# Side-chain changes in an antibody Fv against a replication protein A OB fold

The target was the replication protein A 70 kDa DNA-binding subunit B/D first OB fold domain-containing protein from Panicoideae.

Target sequence: MGDILIPSLMVGDCSHSLCVRASRLWEFLDPQDDSRLLHTDLVLLDEEKNSIHAQIYPPLCQQFSALLDEGAVYNLKYFLVRKANRFYKPVENCNMISFTKWTTVEVVLQIPPAFPVCTYNLTPIE

Starting Fv, numbered sequentially along each chain: VH: QVQLQESGPGLVKPSQTLSLTCSFSGFSFSADRMAVGWIRQPSGKGLEWLAYIMFDDRKFYNPSLKSRLTISKDTSKNQVSLKITSVTAADTAVYFCAREKPGPIDYWGQGTLVTVSS VL: DIQMTQSTSSLSASVGDRVTITCRASQRIHDFLAWYQQKPGKAVKLLIYYASNLQSGVPSRFSGSGSGTDYTLTISSLQQEDFATYFCQQFLVFPETFGQGTKLEIK

Predicted starting complex, target first:
């Protein structure tokens, strides 16, 4: 279990632990050179369905890409909380997370009972 | 009141091992989840990062010096130690102890001069 | 390794001047940049982290800006205690690397 939820993160935070689902995971390539990765992006969801955008920058991308699968739940530590870019906001949160050379990613195998799965489940229409 | 204080030999002969100790106060290694490490500055030159050790015992070394460096910690004494083997005149510098949280260095010691001289 | 370059090694200014110090990285560092102040016989002091965030206890006359590969430290109204050497640092990847420093001297 993480020690904080997404809404309580503040810019400059770097010592917290989050338990989050990697709801989306994609690569952002250079529009002028599609062989050049500019960053890897994630949308992260916590146990209360709060969301935050996260980015990983070269040359860190390869080491973390090997650890991350879309849809899996992780404990993240030693990431940095930053202001979101107004012109690239996959989610409404005014904060974002940057992975650092210190960041650890540990898969959670026993997902907490309250952890949402709403990103992959359709609500039945009655 | 975070404080870091370096301790070293002052003078070391070429080919010997340089041993440095950093004693710190105002934070604990494990309770505050910090890293402590070493940076050096030759006289009139730029700063060179050497190594740091995290509270969880992960160790990171400058690749250009990795074969000569050993960093260790004693959490009960709030100390971090660095050894540099096979020193030469190029290792003459002021050696700084520094604290990192994930991100930048937020506190530095005042530095200790080590001279390598035959 | 990411090279950090401060093209100006020394800079003369008077108390009250606006001073700008520049730093260039050899590749994009995504605002993983810090500025430090060094005075002889004193511990090095963190001023700015993540390119633009002011460290607690640092006077508001210090500010950081820039993006990508080009970053600046600005002192809006130079004070007598600000005469020192200023270093930039990237902390995106290991090894962490520093600029060569810019010495700010009294005119």
């Amino acid at each position: 279990m993480g020690d904080i939820l997404i809404p309580s993160l503040m810019v400059g935070d770097c010592s917290h632990s989050l338990c989050v689902r990697a709801s989306r995971l994609w690569e952002f390539l250079d529009p002028q050179d599609d062989s050049r990765l500019l960053h890897t992006d994630l949308v992260l969801l916590d146990e209360e369905k709060n969301s935050i955008h996260a980015q990983i920058y070269p040359p860190l991308c390869q080491q973390f890409s090997a650890l991350l699968d879309e849809g899996a739940v992780y404990n993240l530590k030693y990431f940095l909380v930053r202001k979101a870019n107004r012109f690239y906001k996959p989610v409404e949160n005014c904060n974002m997370i940057s992975f650092t050379k210190w960041t650890t990613v540990e898969v959670v195998l026993q997902i907490p009972p309250a952890f949402p799965v709403c990103t992959y489940n359709l609500t039945p229409i009655e | 009141q975070v404080q870091l204080q370096e301790s070293g030999p002052g003078l070391v002969k070429p080919s010997q091992t340089l041993s440095l100790t950093c004693s710190f106060s105002g934070f604990s290694f494990s309770a505050d989840r910090m890293a402590v490490g070493w940076i050096r500055q030759p006289s009139g030159k730029g700063l060179e990062w050497l190594a740091y050790i995290m509270f969880d015992d992960r160790k990171f070394y400058n690749p250009s010096l990795k074969s000569r460096l050993t960093i260790s910690k004693d959490t009960s004494k709030n100390q971090v130690s660095l050894k540099i083997t096979s020193v030469t005149a190029a290792d003459t510098a002021v050696y700084f102890c520094a604290r990192e949280k994930p991100g930048p260095i937020d506190y530095w010691g005042q530095g200790t001069l080590v001279t390598v001289s035959s | 390794d990411i090279q950090m370059t401060q093209s100006t090694s020394s800079l003369s200014a008077s108390v009250g001047d606006r001073v700008t110090i520049t730093c260039r990285a050899s590749q994009r560092i995504h605002d993983f940049l810090a500025w430090y102040q060094q005075k002889p016989g004193k511990a090095v002091k963190l001023l700015i982290y993540y390119a633009s965030n002011l460290q607690s206890g640092v006077p508001s006359r210090f500010s950081g800006s820039g993006s990508g590969t080009d970053y600046t430290l600005t002192i809006s109204s130079l004070q007598q205690e600000d005469f020192a050497t200023y270093f930039c640092q990237q902390f995106l990847v290991f090894p962490e690397t520093f600029g060569q420093g810019t010495k700010l001297e009294i005119k």

All structures and outcomes here were predicted rather than measured, so real binding may differ.

## Light H30S + L92M

Light H30 rested against target Y57, while light L92 only grazed target Y57 through L60 and K101. Computed binding went down, so the starting Fv remained the template.

S30 hydrogen-bonded to target R82 and M92 reached target Y57, but the pose shifted. Heavy Y52 left target W102 and light F32 left Y57, and losing those aromatic contacts may have outweighed the gains.

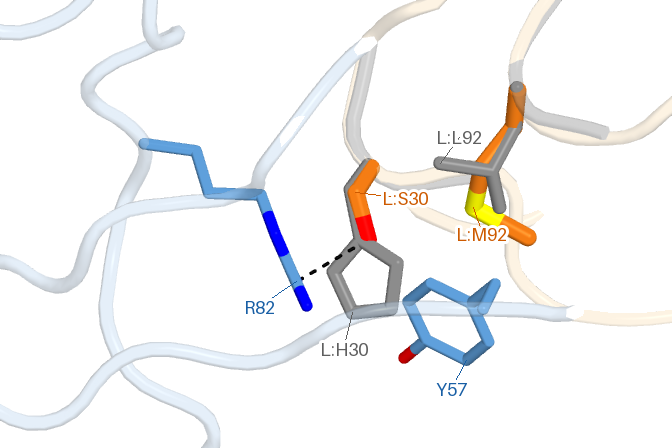
Light H30S + L92M near target Y57 and R82, with the old binder laid onto the new pose, old side chains gray, new ones orange and target residues blue. In every panel, a dashed line is a polar contact in that particular model; the text counts only contacts that most of the models share.

## Heavy Y52D + light F94I

Heavy Y52 lay against target W102, and light F94 against target K101. This pair came out behind the template in the prediction.

D52 formed a salt bridge with K101 and I94 still touched that lysine, but light F91 lost its backbone hydrogen bond to it. Since light E96 already paired with K101, another acid may have added too little to cover the losses.

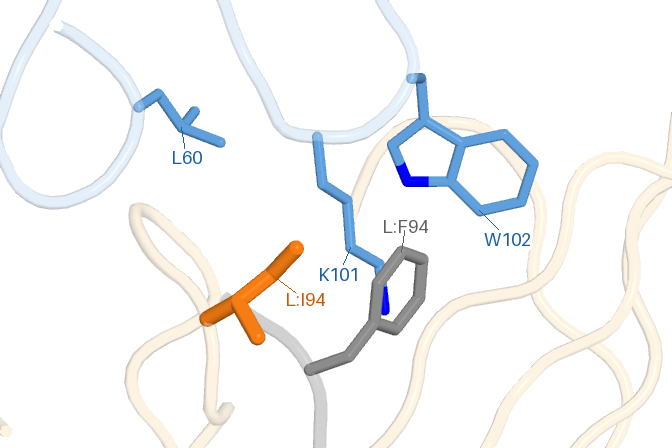
Light F94I beside target L60, K101 and W102.

## Heavy E100A

Heavy E100, in CDR-H3, sat against target W102. With alanine there, computed binding went up, and this design became the template.

A100 hardly reached the tryptophan, and no new contact explained the gain. Possibly it helped to remove a carboxylate that was costly to shield from water beside an indole ring.

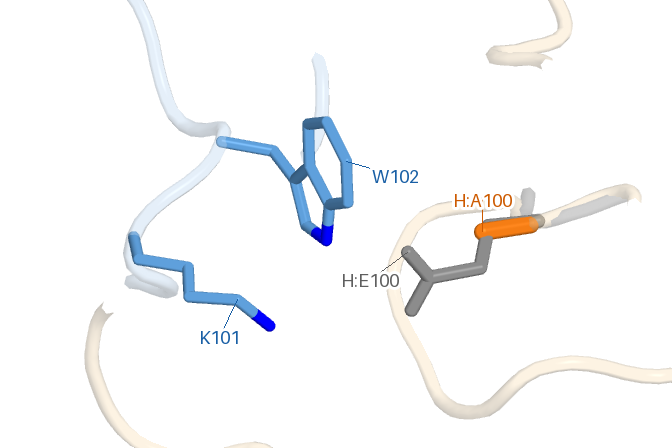
Heavy E100A with target K101 and W102.

## Light V93L

In the new template, light V93 touched target P59. Leucine left computed binding about level and was not kept.

L93 contacted target P59 and L60, and light H30 gained a hydrogen bond to the backbone of target P58. This patch apparently had room for a larger aliphatic residue without rewarding it.

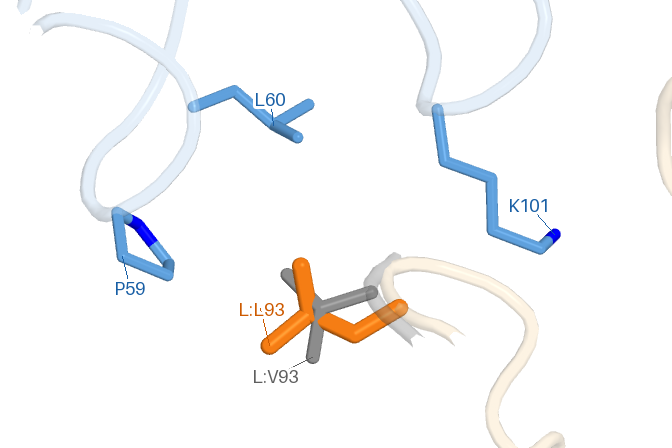
Light V93L near target P59, L60 and K101.

## Light Y50L

Light Y50, in CDR-L2, leaned on L80 in a target strand. The leucine version came out ahead in the prediction and was carried forward with heavy E100A.

L50 held on to L80 and also reached target R82. A branched aliphatic side chain plausibly suited both the leucine and the hydrocarbon stem of the arginine.

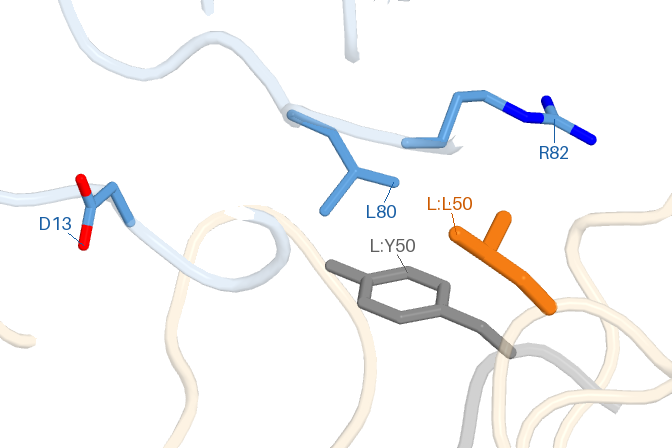
Light Y50L with target D13, L80 and R82.

## Heavy Y52F + light F32L

Heavy Y52 contacted target W102, and light F32 lay against target Y57 and S98. Together these changes sent computed binding down, and neither was adopted.

F52 still met W102, while L32 kept Y57 but lost S98. Gains elsewhere, including a backbone hydrogen bond between light H30 and target R82, did not compensate. The missing ring at light 32 was a plausible cause, though the lost hydroxyl at heavy 52 could not be excluded.

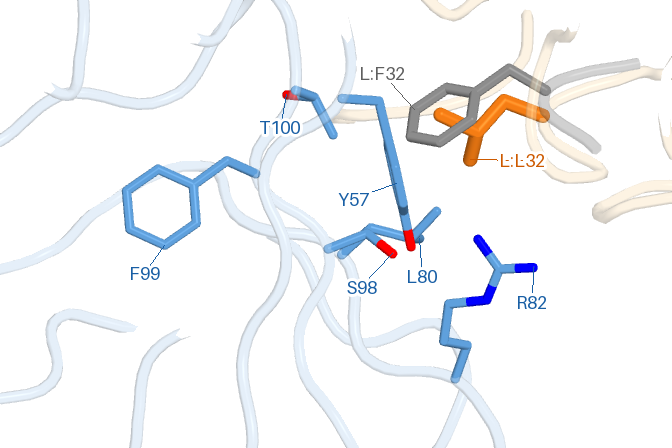
Light F32L among target Y57, L80, R82 and S98 through T100.

## Light F32Y

This change added a hydroxyl to the light-chain ring that touched target Y57 and S98. The prediction was roughly a tie, so the template kept phenylalanine.

Y32 contacted target Y57 and T100 and hydrogen-bonded to the backbone of target F99. That bond may only have repaid the cost of taking the hydroxyl out of water.

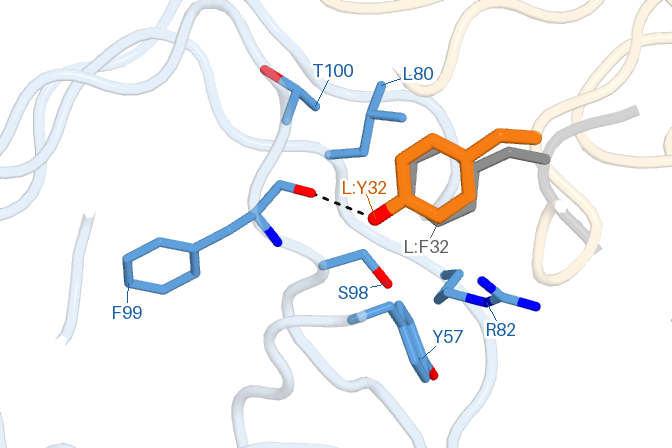
Light F32Y with target Y57, L80, R82 and S98 through T100.

## Heavy P102L + light L50Y

Heavy P102 touched target C14 and Y78. Light L50, here returned to tyrosine, touched target L80 and R82. Computed binding went up, giving a new template that carried heavy E100A + P102L.

L102 spanned target C14, S15, Y78 and W102, while Y50 contacted only L80. Nearby, heavy R33 no longer sat close to the like charge of target K77. This design differed from the earlier E100A template only by P102L, so the advance over that template belonged to the leucine. It probably filled the space between these target loops better than proline did.

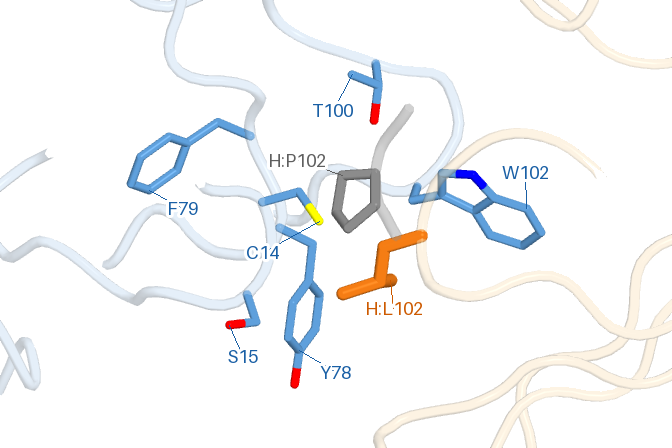
Heavy P102L among target C14, S15, Y78 and W102.

## Heavy F60R + L102H

Heavy F60 bordered target W102, and heavy L102 spanned target C14, S15, Y78 and W102. The design came out far behind in the prediction and was dropped.

R60 still touched W102, and H102 kept everything except S15. With the contacts so similar, the likely problem was charged or polar groups replacing hydrophobic ones around the tryptophan, although the two changes could not be judged separately.

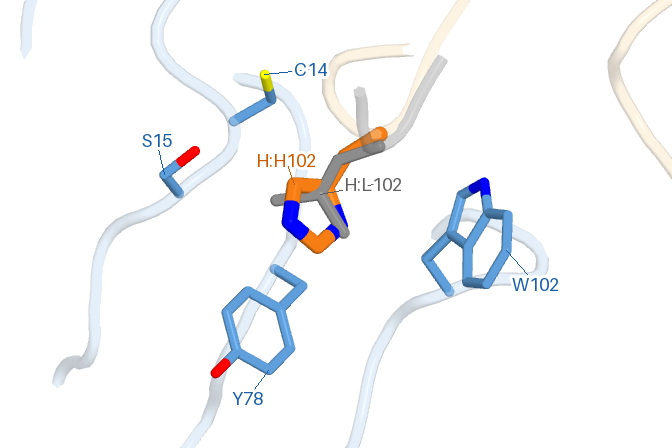
Heavy L102H with target C14, S15, Y78 and W102.

## Heavy G103A

Heavy G103 made only glancing contact with target K101 and W102. Adding a methyl group brought computed binding down, so glycine stayed.

A103 scarcely met W102, and both heavy R33 and L102 lost their hold on target S15. Glycine's small size or backbone freedom may have been needed to seat CDR-H3.

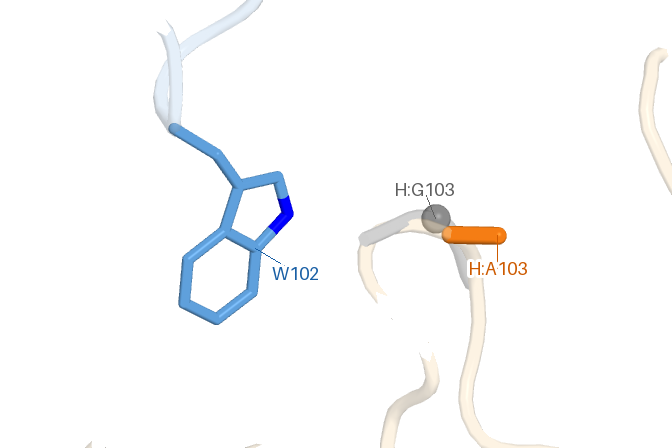
Heavy G103A beside target W102.

## Light H30D

Light H30 lay against target Y57 and made a backbone hydrogen bond to target R82. Computed binding went down sharply with aspartate, and the template was unchanged.

D30 kept the Y57 contact but lost the hydrogen bond, and no salt bridge to R82 replaced it. Light D31 already paired with that arginine, so an adjacent acid may have brought mostly repulsion and a desolvation cost.

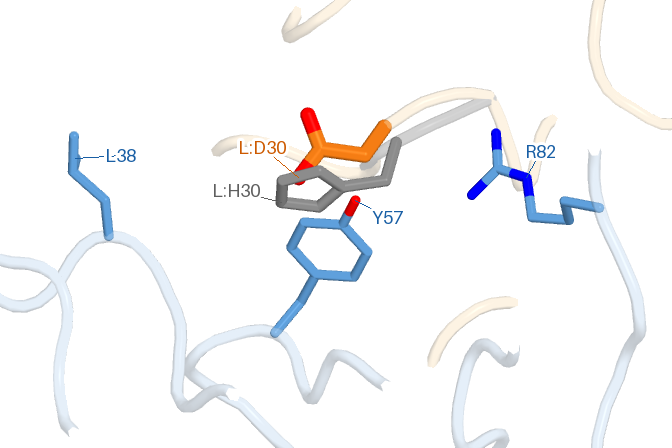
Light H30D near target L38, Y57 and R82.

## Light H30Q

The same histidine, with its contacts to target Y57 and R82, was next changed to glutamine. This design finished about even with the template in the prediction and was not adopted.

Q30 preserved both interactions, and light Q27 gained a hydrogen bond to the backbone of target P58. The imidazole therefore seemed dispensable when another neutral polar side chain of similar reach stood in.

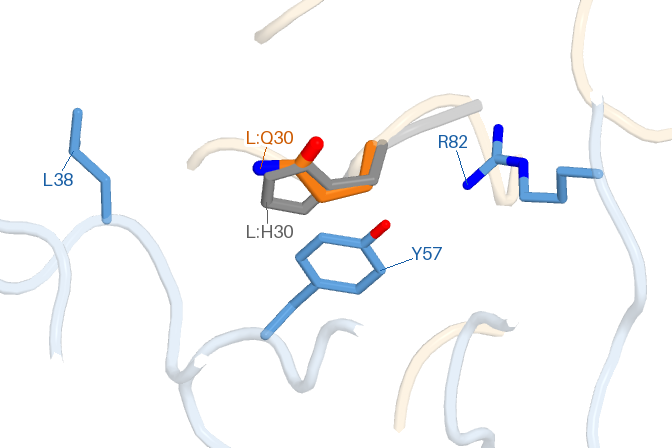
Light H30Q near target L38, Y57 and R82.

## Heavy L102I + light F94V

Heavy L102 contacted target C14, S15, Y78 and W102, while light F94 covered target K101 and W102. The prediction put this pair far behind, and the template stood.

I102 traded S15 for target T100, and V94 kept K101 but no longer reached W102. Both replacements were hydrophobic, which suggested that shape and size mattered too. Either the branching at heavy 102 or the lost ring at light 94 could have been responsible.

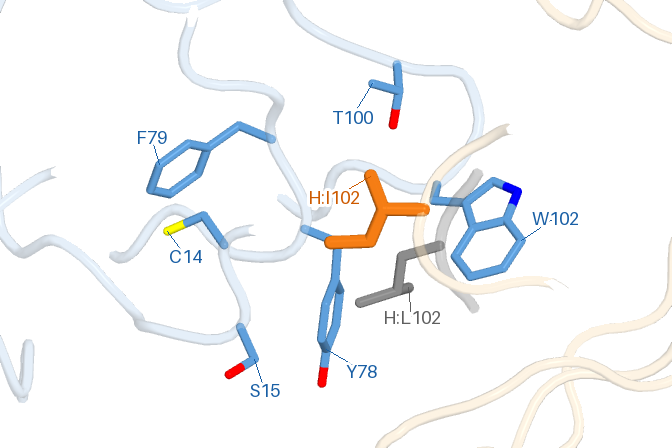
Heavy L102I among target C14, S15, Y78, T100 and W102.

## Heavy R33D + light V93M

Heavy R33 hydrogen-bonded to the backbone of target S15, and light V93 sat on target P59 and L60. Computed binding went down, and both changes were discarded.

D33 made its own hydrogen bond to S15 and touched target Y78, but heavy L102 lost S15. M93 retained only P59. Looser packing at either site, or the charge reversal, might have explained the decline.

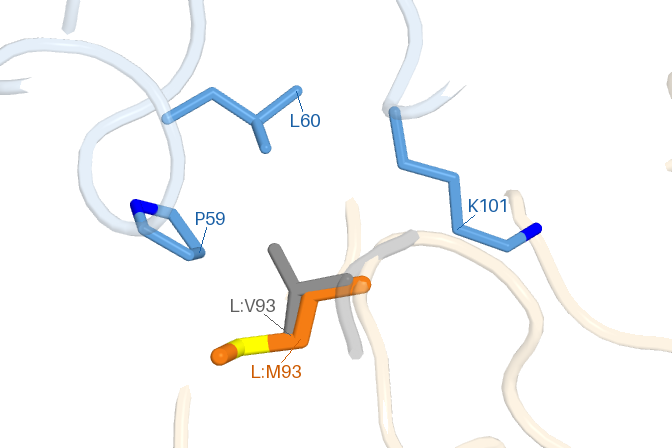
Light V93M with target P59, L60 and K101.

## Heavy R33Q + Y52M

Heavy R33 held the backbone of target S15, and heavy Y52 flanked target W102. Replacing both made little difference to computed binding, so the template was retained.

Q33 and M52 only brushed the target, and heavy L102 again lost S15. The contacts did not explain the tie. It did suggest that neither original side chain was essential, and that losing S15 was not enough to account for the setbacks in other designs.

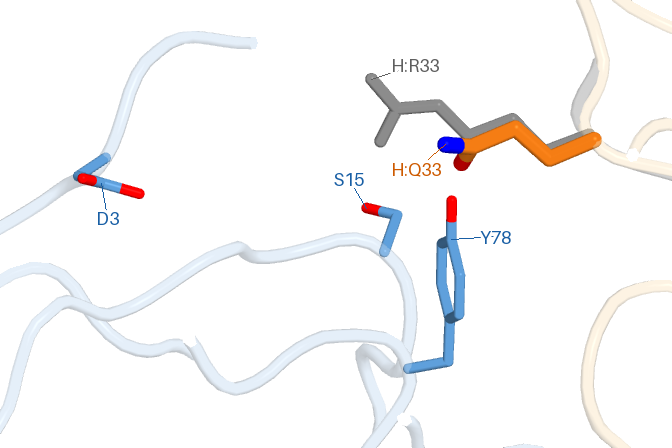
Heavy R33Q near target D3, S15 and Y78.

## Heavy G103S

Serine was tried in place of heavy G103, which sat at the fringe of target K101 and W102. It came out behind in the prediction and was not kept.

S103 made little contact with W102, heavy L102 lost target S15, and heavy R58 picked up target Y78. As alanine had also lowered computed binding, the loop probably had trouble accommodating even a small side chain here.

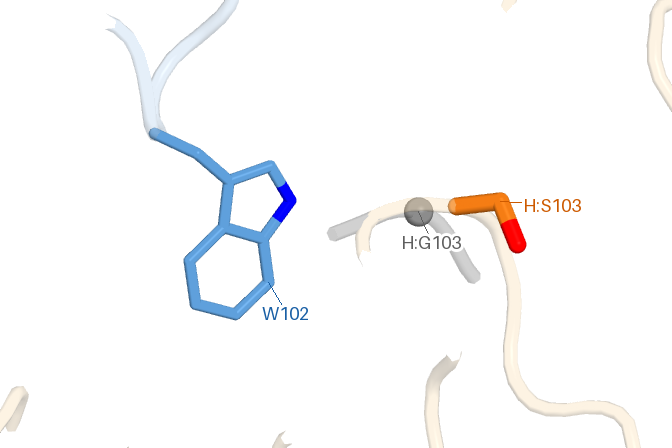
Heavy G103S beside target W102.

## Heavy L102R + light Y50R

Heavy L102 lay among target C14, S15, Y78 and W102, and light Y50 rested on target L80. With arginine at both positions, computed binding went down steeply, and the design was set aside.

R102 hydrogen-bonded to S15 and the C14 backbone while still touching Y78 and W102, and R50 stayed on L80. Placing charge against these largely nonpolar surfaces probably cost more than the new bonds returned, though neither arginine was tested alone.

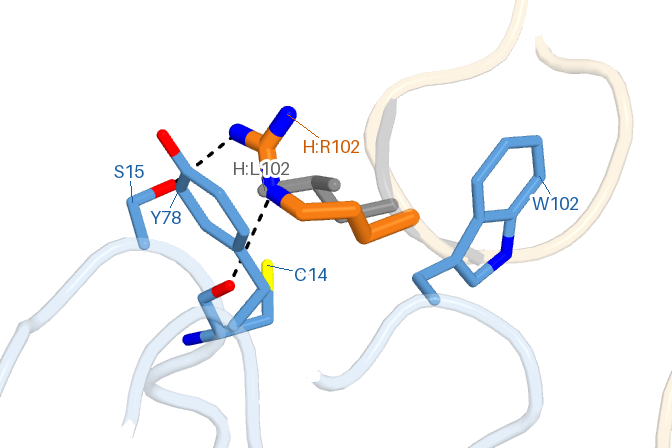
Heavy L102R with target C14, S15, Y78 and W102.

## Heavy E100A + P102L and what the target wanted

The best design carried just heavy E100A + P102L, since light Y50L had been reverted. It came out far ahead of the starting Fv in the prediction, with a confidently modelled interface.

Final sequence: VH: QVQLQESGPGLVKPSQTLSLTCSFSGFSFSADRMAVGWIRQPSGKGLEWLAYIMFDDRKFYNPSLKSRLTISKDTSKNQVSLKITSVTAADTAVYFCARAKLGPIDYWGQGTLVTVSS VL: DIQMTQSTSSLSASVGDRVTITCRASQRIHDFLAWYQQKPGKAVKLLIYYASNLQSGVPSRFSGSGSGTDYTLTISSLQQEDFATYFCQQFLVFPETFGQGTKLEIK

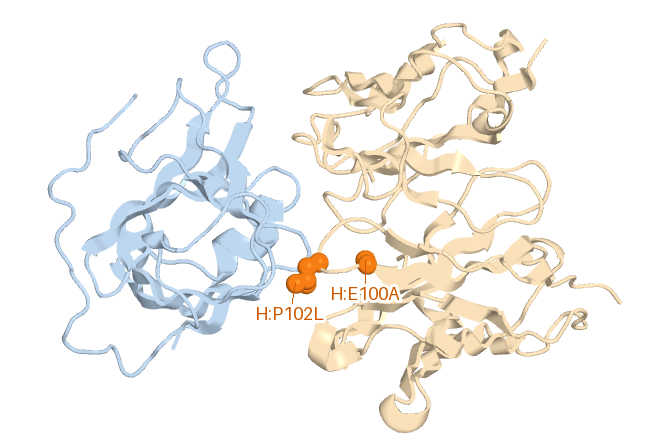
The whole final complex, with the target pale blue, the binder pale orange and the side chains of heavy E100A + P102L as orange spheres.

The predictions favored a largely nonpolar surround for target W102 and Y78. That meant leucine at heavy 102, alanine rather than glutamate at heavy 100, and glycine at heavy 103. Heavy A35, Y52, M54, F55 and F60 and light F94 completed the lining, while heavy R58 bonded to the W102 backbone. Next door, target K101 was held by a salt bridge from light E96 and a backbone hydrogen bond from light F91.

Around target Y57, L80 and R82, the favored designs had histidine or glutamine at light 30, the light D31 salt bridge, an aromatic ring at light 32, and leucine or tyrosine at light 50, with leucine ahead in the only direct comparison. Valine or leucine at light 93 served target P59 and L60 about equally.

The predictions disfavored aspartate at light 30 and alanine or serine at heavy 103. Designs with histidine, arginine or isoleucine at heavy 102, or a smaller aliphatic residue at light 32 or 94, also fell behind, though each carried a second change. Extra hydrogen bonds were no reliable guide to computed binding, which responded better to well-fitted hydrophobic side chains and less charge against the target's tryptophan ring.